User: The target is an SDR family NAD(P)-dependent oxidoreductase from Limosilactobacillus, possibly just one domain, and the binder is a 70-residue minibinder.

Target: MSERKVAIITGGSRGIGAAMVDKLGELNYNIVINYNSDHSKAKAQEVADAVSERYGVETFLVQANVADFDSCQHLVDEAVQHFGDKIEALVNNAGVTNNSNWVDVDHHAYEKLIGVNLMSALHMTHLVLPYMVNHADKDHQCNIVSTSSVGG

Starting binder: MKEKEKKIKGRKEILYRLLKELEKEYKKLEGSNDRANKYMMQFIKGLYDMYLSLIENFEEIELVMIVRIN

A model of the two together, with the target as the first chain:
Amino acid sequence: MSERKVAIITGGSRGIGAAMVDKLGELNYNIVINYNSDHSKAKAQEVADAVSERYGVETFLVQANVADFDSCQHLVDEAVQHFGDKIEALVNNAGVTNNSNWVDVDHHAYEKLIGVNLMSALHMTHLVLPYMVNHADKDHQCNIVSTSSVGG
Amino acid sequence: MKEKEKKIKGRKEILYRLLKELEKEYKKLEGSNDRANKYMMQFIKGLYDMYLSLIENFEEIELVMIVRIN
């Protein structure tokens, strides 16, 4: 069976993350979709089913709190075990939220959200880069994309 | 108006602290010949520039940063 390129996205169950999952499917990636809590599982499954049905790609859901390094290690290990080690895209999107109440979010909550976004991006990129440098060349370019939506 | 200005200053202070943390992480990798570490340095610099942009253009709410590995 031909080996399709693999993408990992953190925080892929709603909003910008779900839109990026759809784009990854359009680009013909098999997609590892991270979600954080049991509350998000059903929505993550809906996103996974939609992209698979629309583009014929395979998906794999992994629950992980990506603010925690060991949980990020688990996520990457599960992704590699399931789809192989040719990870060609990483989308760091965890800790991004709807922007409707940013002005009213208290400073502790703001610091926590942006901290999760930063820490998850650092953890995931650290863990994925060795796989990417092993695989990438001029004909197999890999990409890391990070988003932030916590400005004023 | 004073309350909004106070919130903005507090949030910028948080962002400045994150910039300092990114600088520390970057310095840990300086001088490395490891290929993954070099891309990590590029990634950290990209995050630094992204957070600096949030401080400078505080009304922007969505930013995207891309690092290409080849």

Where is the site?

Expert: It spans a helical face of the target, including Y110 through V133, and the strand from C142 to S149. The binder meets it with two helices and a strand. All structures and outcomes here come from prediction, not measurement.

User: Does the binder variant with R17Y, M40L, L47N and L63Q bind more tightly than the start?

Expert: No, predicted binding is weaker. Y17 gives up the salt bridge to target E111, L40 no longer reaches target L122, and N47 puts a polar group against target L118. Any of these could contribute.

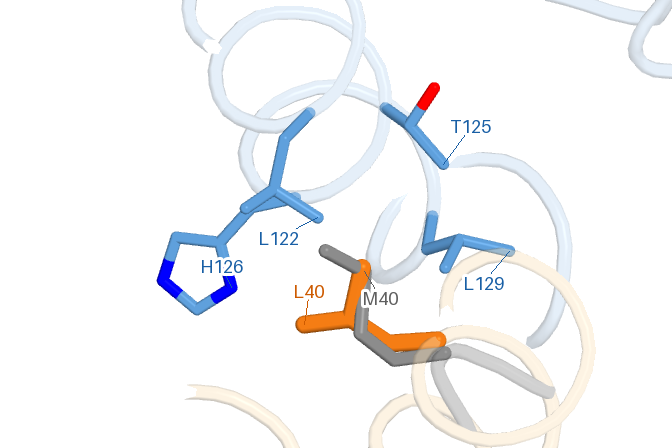
Binder mutation M40L with target L122, T125, H126 and L129, showing the old side chain in gray, the new in orange and the target in blue. Only one of the repeated predictions is pictured each time, with dashes for its possible hydrogen bonds; the text counts only contacts that most of the models share.

User: Quick check on L22A, A36M, M65E and R68M: gain, loss or wash?

Expert: A predicted loss, so the start remains the incumbent. M36 adds contact with target P130, but the small A22 loses target L122 and only grazes L118. Binder K7 and R11 also drop their hydrogen bonds to the target backbone.

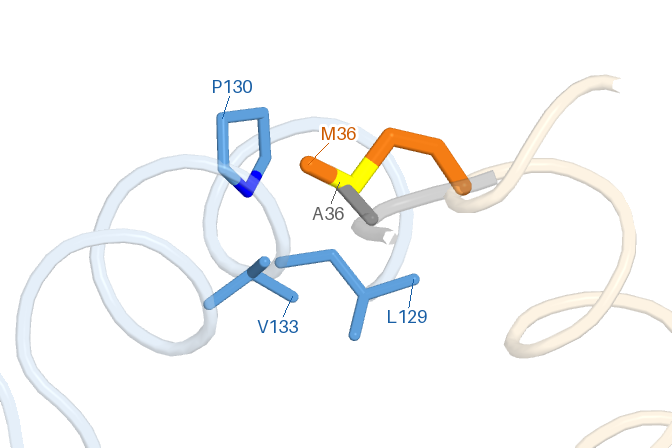
A36M with target L129, P130 and V133.

User: Say we engineer in R11M, E21I, L54Q and I69V. What changes?

Expert: Predicted binding improves, and all four mutations carry forward. I21 packs against target L118, where glutamate made no lasting contact, and Q54 meets target V150. M11 gives up hydrogen bonds but lies against target W102 and Y110, while V69 touches less than isoleucine but keeps its backbone pairing with target C142. New hydrophobic contact may outweigh the losses.

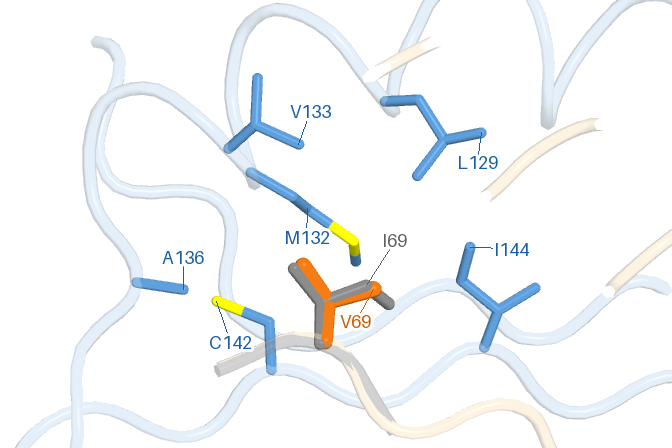
I69V with target M132, V133, C142 and I144.

User: Suppose K7L, F43G, Y51V and V69F are introduced. What happens?

Expert: Binding would probably weaken sharply. No reliable pose emerges, so the new contacts are unknown. The mutations remove the aromatic ring lying on target A121, L122 and T125, along with the side chains that hydrogen-bond to target V103 and N117.

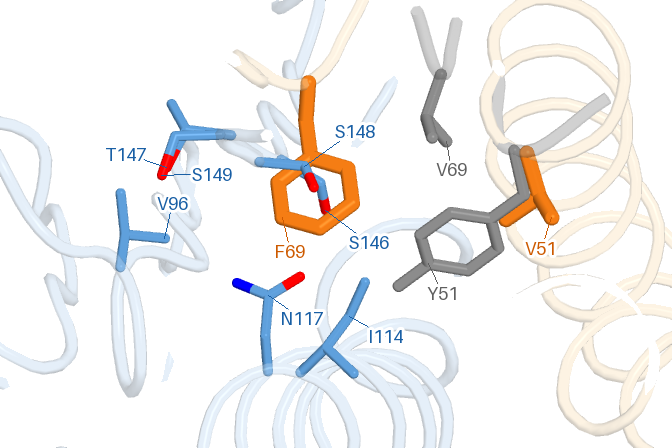
V69F and Y51V laid onto the incumbent's pose, with target I114, N117 and S148.

User: Hypothetically, would L15F, R17I, F43L and V69A make it worse or better?

Expert: Far worse in the prediction, which yields no trustworthy pose. Isoleucine cannot form the salt bridge to target E111, and alanine offers less surface to target M132 and V133, but the cause stays uncertain.

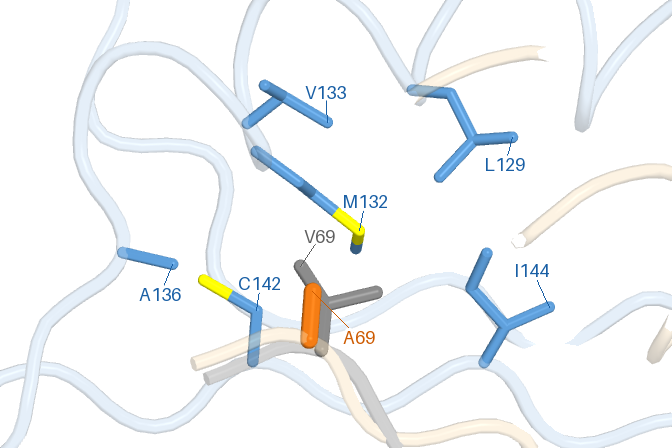
V69A with target M132, V133 and C142.

User: Does the L18Y, L22Y, F43V and F58Y variant bind more tightly than the incumbent?

Expert: No, predicted binding is essentially unchanged, and the incumbent stays. Y18 extends to target G115 and M119, and Y22 hydrogen-bonds to the backbone of target L118. V43 and Y58 touch less than the phenylalanines did, so gains and losses may cancel.

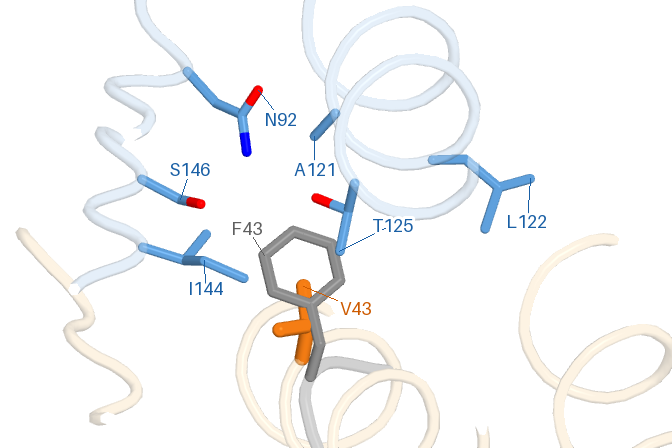
F43V with target A121, L122, T125 and I144.

User: M11S, F43H, E59M and E60L: gain, loss or wash?

Expert: A computed loss. S11 lets go of target W102 and Y110. H43 hydrogen-bonds to target T125 and S146 but leaves L122 and I144, suggesting that these polar bonds do not repay the lost packing.

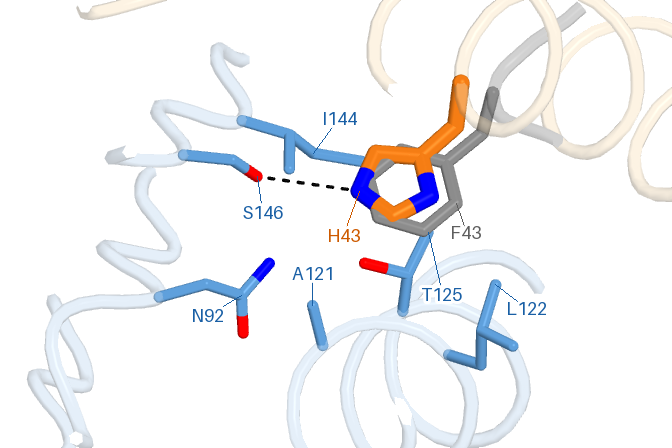
F43H with target A121, T125, I144 and S146.

User: Say we put in R17Q, R35Q, V67Y and V69E. Any real change?

Expert: A large predicted loss, with a shifted pose. Binder positions 67 and 69 stop pairing with target I144 and C142, and binder L63 parts from target S148. A charge at the hydrophobic spot held by V69 plausibly helps unzip the strand. The salt bridge to target E111 also goes.

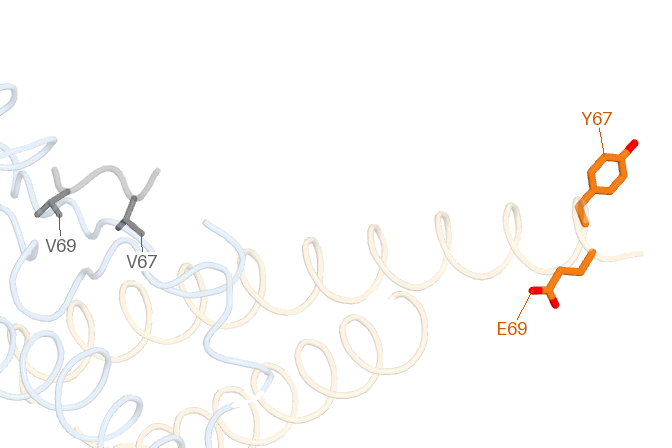
V69E and V67Y, with the old binder laid onto the new pose and no target residue near enough to draw.

User: What would R17L, M50H, E60D and E62D do to binding?

Expert: It would probably weaken. L17 cannot pair with target E111, and H50 only brushes target S148. The aspartates, apparently too short, lose the contacts of binder E60 with target W102 and binder E62 with target I16.

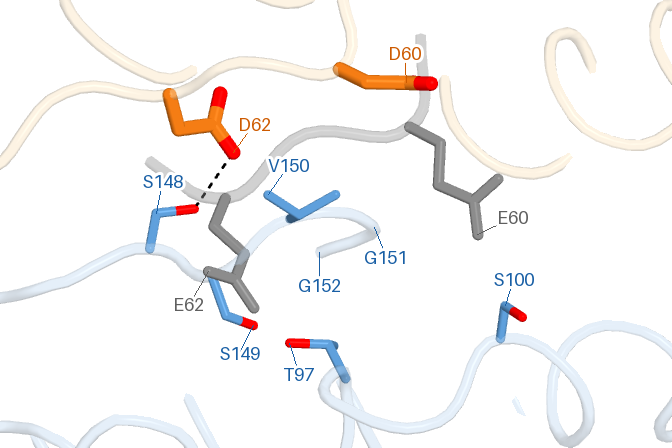
E60D and E62D with target S148, S149, V150 and G151.

User: Would L18D, L47F, E59Q and M65G make it worse or better?

Expert: Much worse, as modelled. D18 loses target I114 and sets a charge against L118, likely a poor match for that hydrophobic patch. F47 gains packing, including on target A121. G65 keeps its backbone bond to target S146, though glycine generally destabilizes strands.

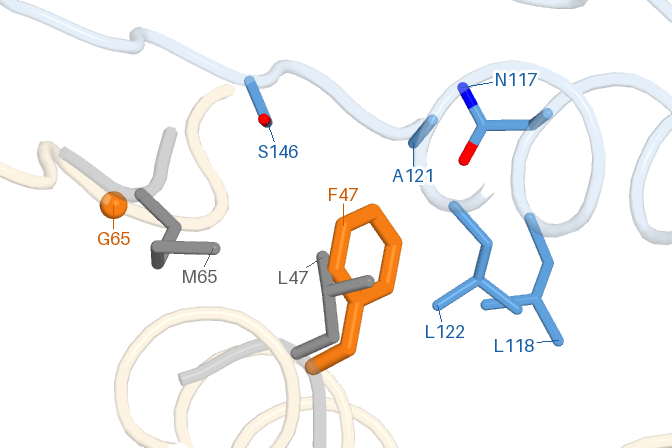
L47F and M65G with target L118, A121 and S146.

User: Is binding tighter with L18A, L22K, Y39V and F43A?

Expert: No, it is predicted to be far weaker. A18 scarcely reaches target I114 and L118, A43 only skims target T125, and V39 loses target V133. Shrinking these side chains together probably leaves both binder helices poorly seated.

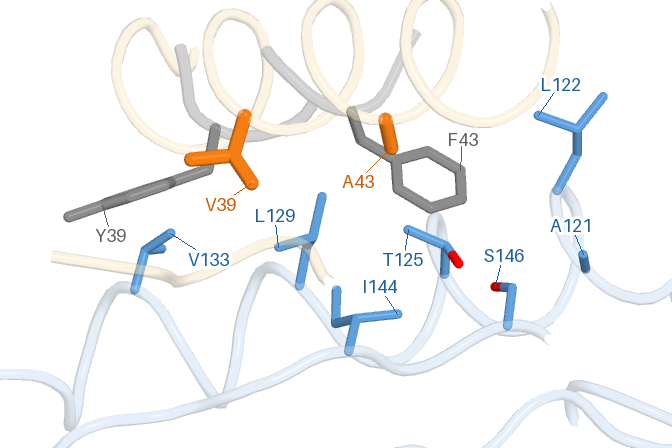
F43A and Y39V with target T125, L129 and V133.

User: Quick check on K6R, Y39H, R68E and N70S: gain, loss or wash?

Expert: A loss is predicted. E68 adds a hydrogen bond to target Q141, but H39 loses target V133 and binder F43 slips off target L122. Reduced packing is a possible cause, since binder positions 6 and 70 make little contact either way.

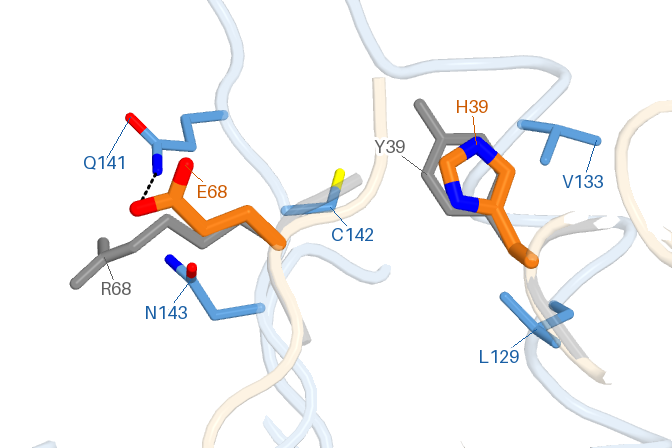
R68E and Y39H with target L129, V133 and Q141.

User: Say we make R17L, E59Q, E62D and I66L. How does that fare?

Expert: Predicted binding drops. D62 trades target I16 for a hydrogen bond to S149, and L66 moves from target V145 to N143. The E111 salt bridge disappears too. Every variant replacing binder R17 so far fares worse, which suggests this charge pair matters.

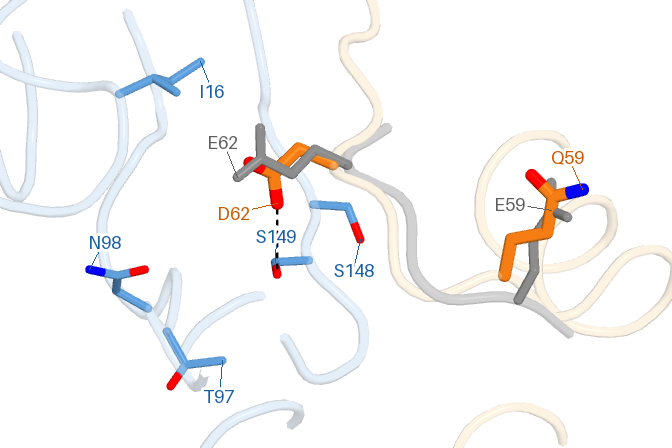
E62D and E59Q with target I16, S148 and S149.

User: Suppose F43V, I61S, E62L and M65E are introduced. What happens?

Expert: Binding would likely improve, making this the new incumbent. S61 forms a backbone hydrogen bond with target V150, extending the strand pairing, and L62 gives target I16 a hydrophobic partner. V43 keeps target T125 and I144, and E65 retains the backbone bond to target S146. F43V and M65E each appeared earlier without a gain, so positions 61 and 62 may be responsible, but neither is isolated.

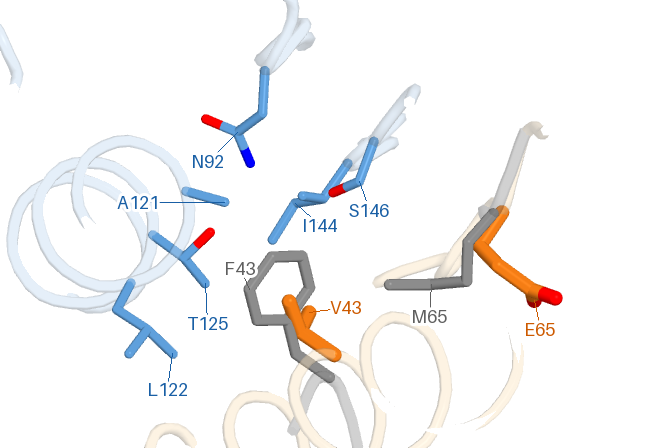
F43V and M65E with target T125, I144 and S146.

User: Hypothetically, are L22M, Y39S, Y51F and I66T for worse or for better?

Expert: Far worse, by the prediction. F51 still packs against target I114 and L118, but without the hydroxyl it loses the hydrogen bonds to N117 and the L118 backbone. S39 also loses target V133. Either tyrosine could account for much of the drop.

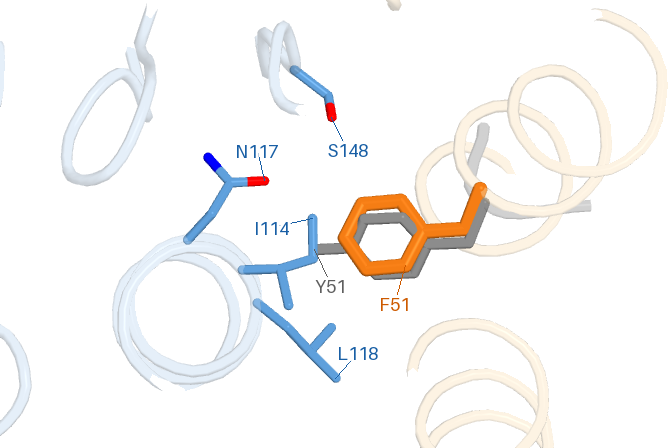
Y51F with target I114, N117 and L118.

User: Does the I21V, L47V, E59P and N70D variant bind more tightly than the incumbent?

Expert: No, predicted binding is much weaker. V47 loosens its hold on target A121, while V21 keeps target L118 and P59 gains target W102. Such modest contact changes do not explain so large a drop.

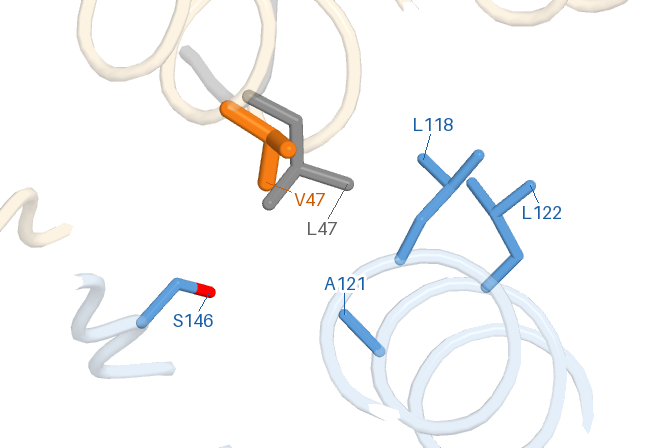
L47V with target L118, A121, L122 and S146.

User: Which design comes out best, and what does this target want?

Expert: The best predicted design combines R11M, E21I, L54Q and I69V with F43V, I61S, E62L and M65E.

Final binder: MKEKEKKIKGMKEILYRLLKILEKEYKKLEGSNDRANKYMMQVIKGLYDMYLSQIENFEESLLVEIVRVN

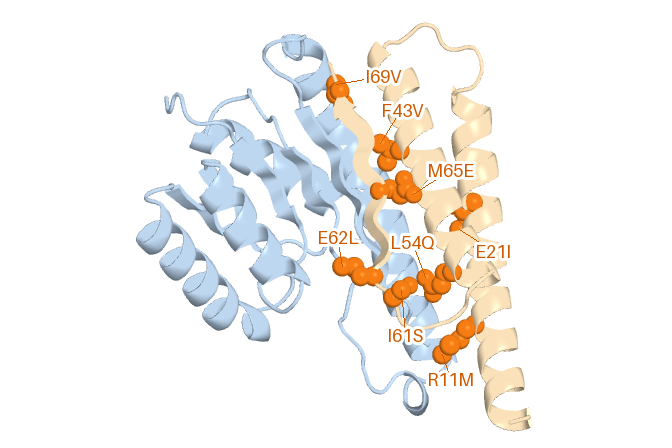
The final complex, with the target in pale blue, the binder in pale orange and side chains that differ from the start as orange spheres.

Mutations always come in groups, so preferences at single positions are inferences. On the binder's first helix, the predictions favor M11 against target Y110, R17 paired with target E111, and sizeable hydrophobic side chains at 18, 21 and 22 around target L118.

On the second helix, they favor Y39 across target L129 and V133, leucine at 47, and Y51 with its hydroxyl bonded to target N117. Position 43 accepts phenylalanine or valine against target T125 and I144.

The binder's strand does best with backbone pairing from target C142 through V150, leucine at 62 beside target I16, and valine at 69 beside target M132. The predictions argue against replacing binder R17, Y39 or Y51, putting acidic residues at 18 or 69, and cutting 18, 43 or 69 down to alanine.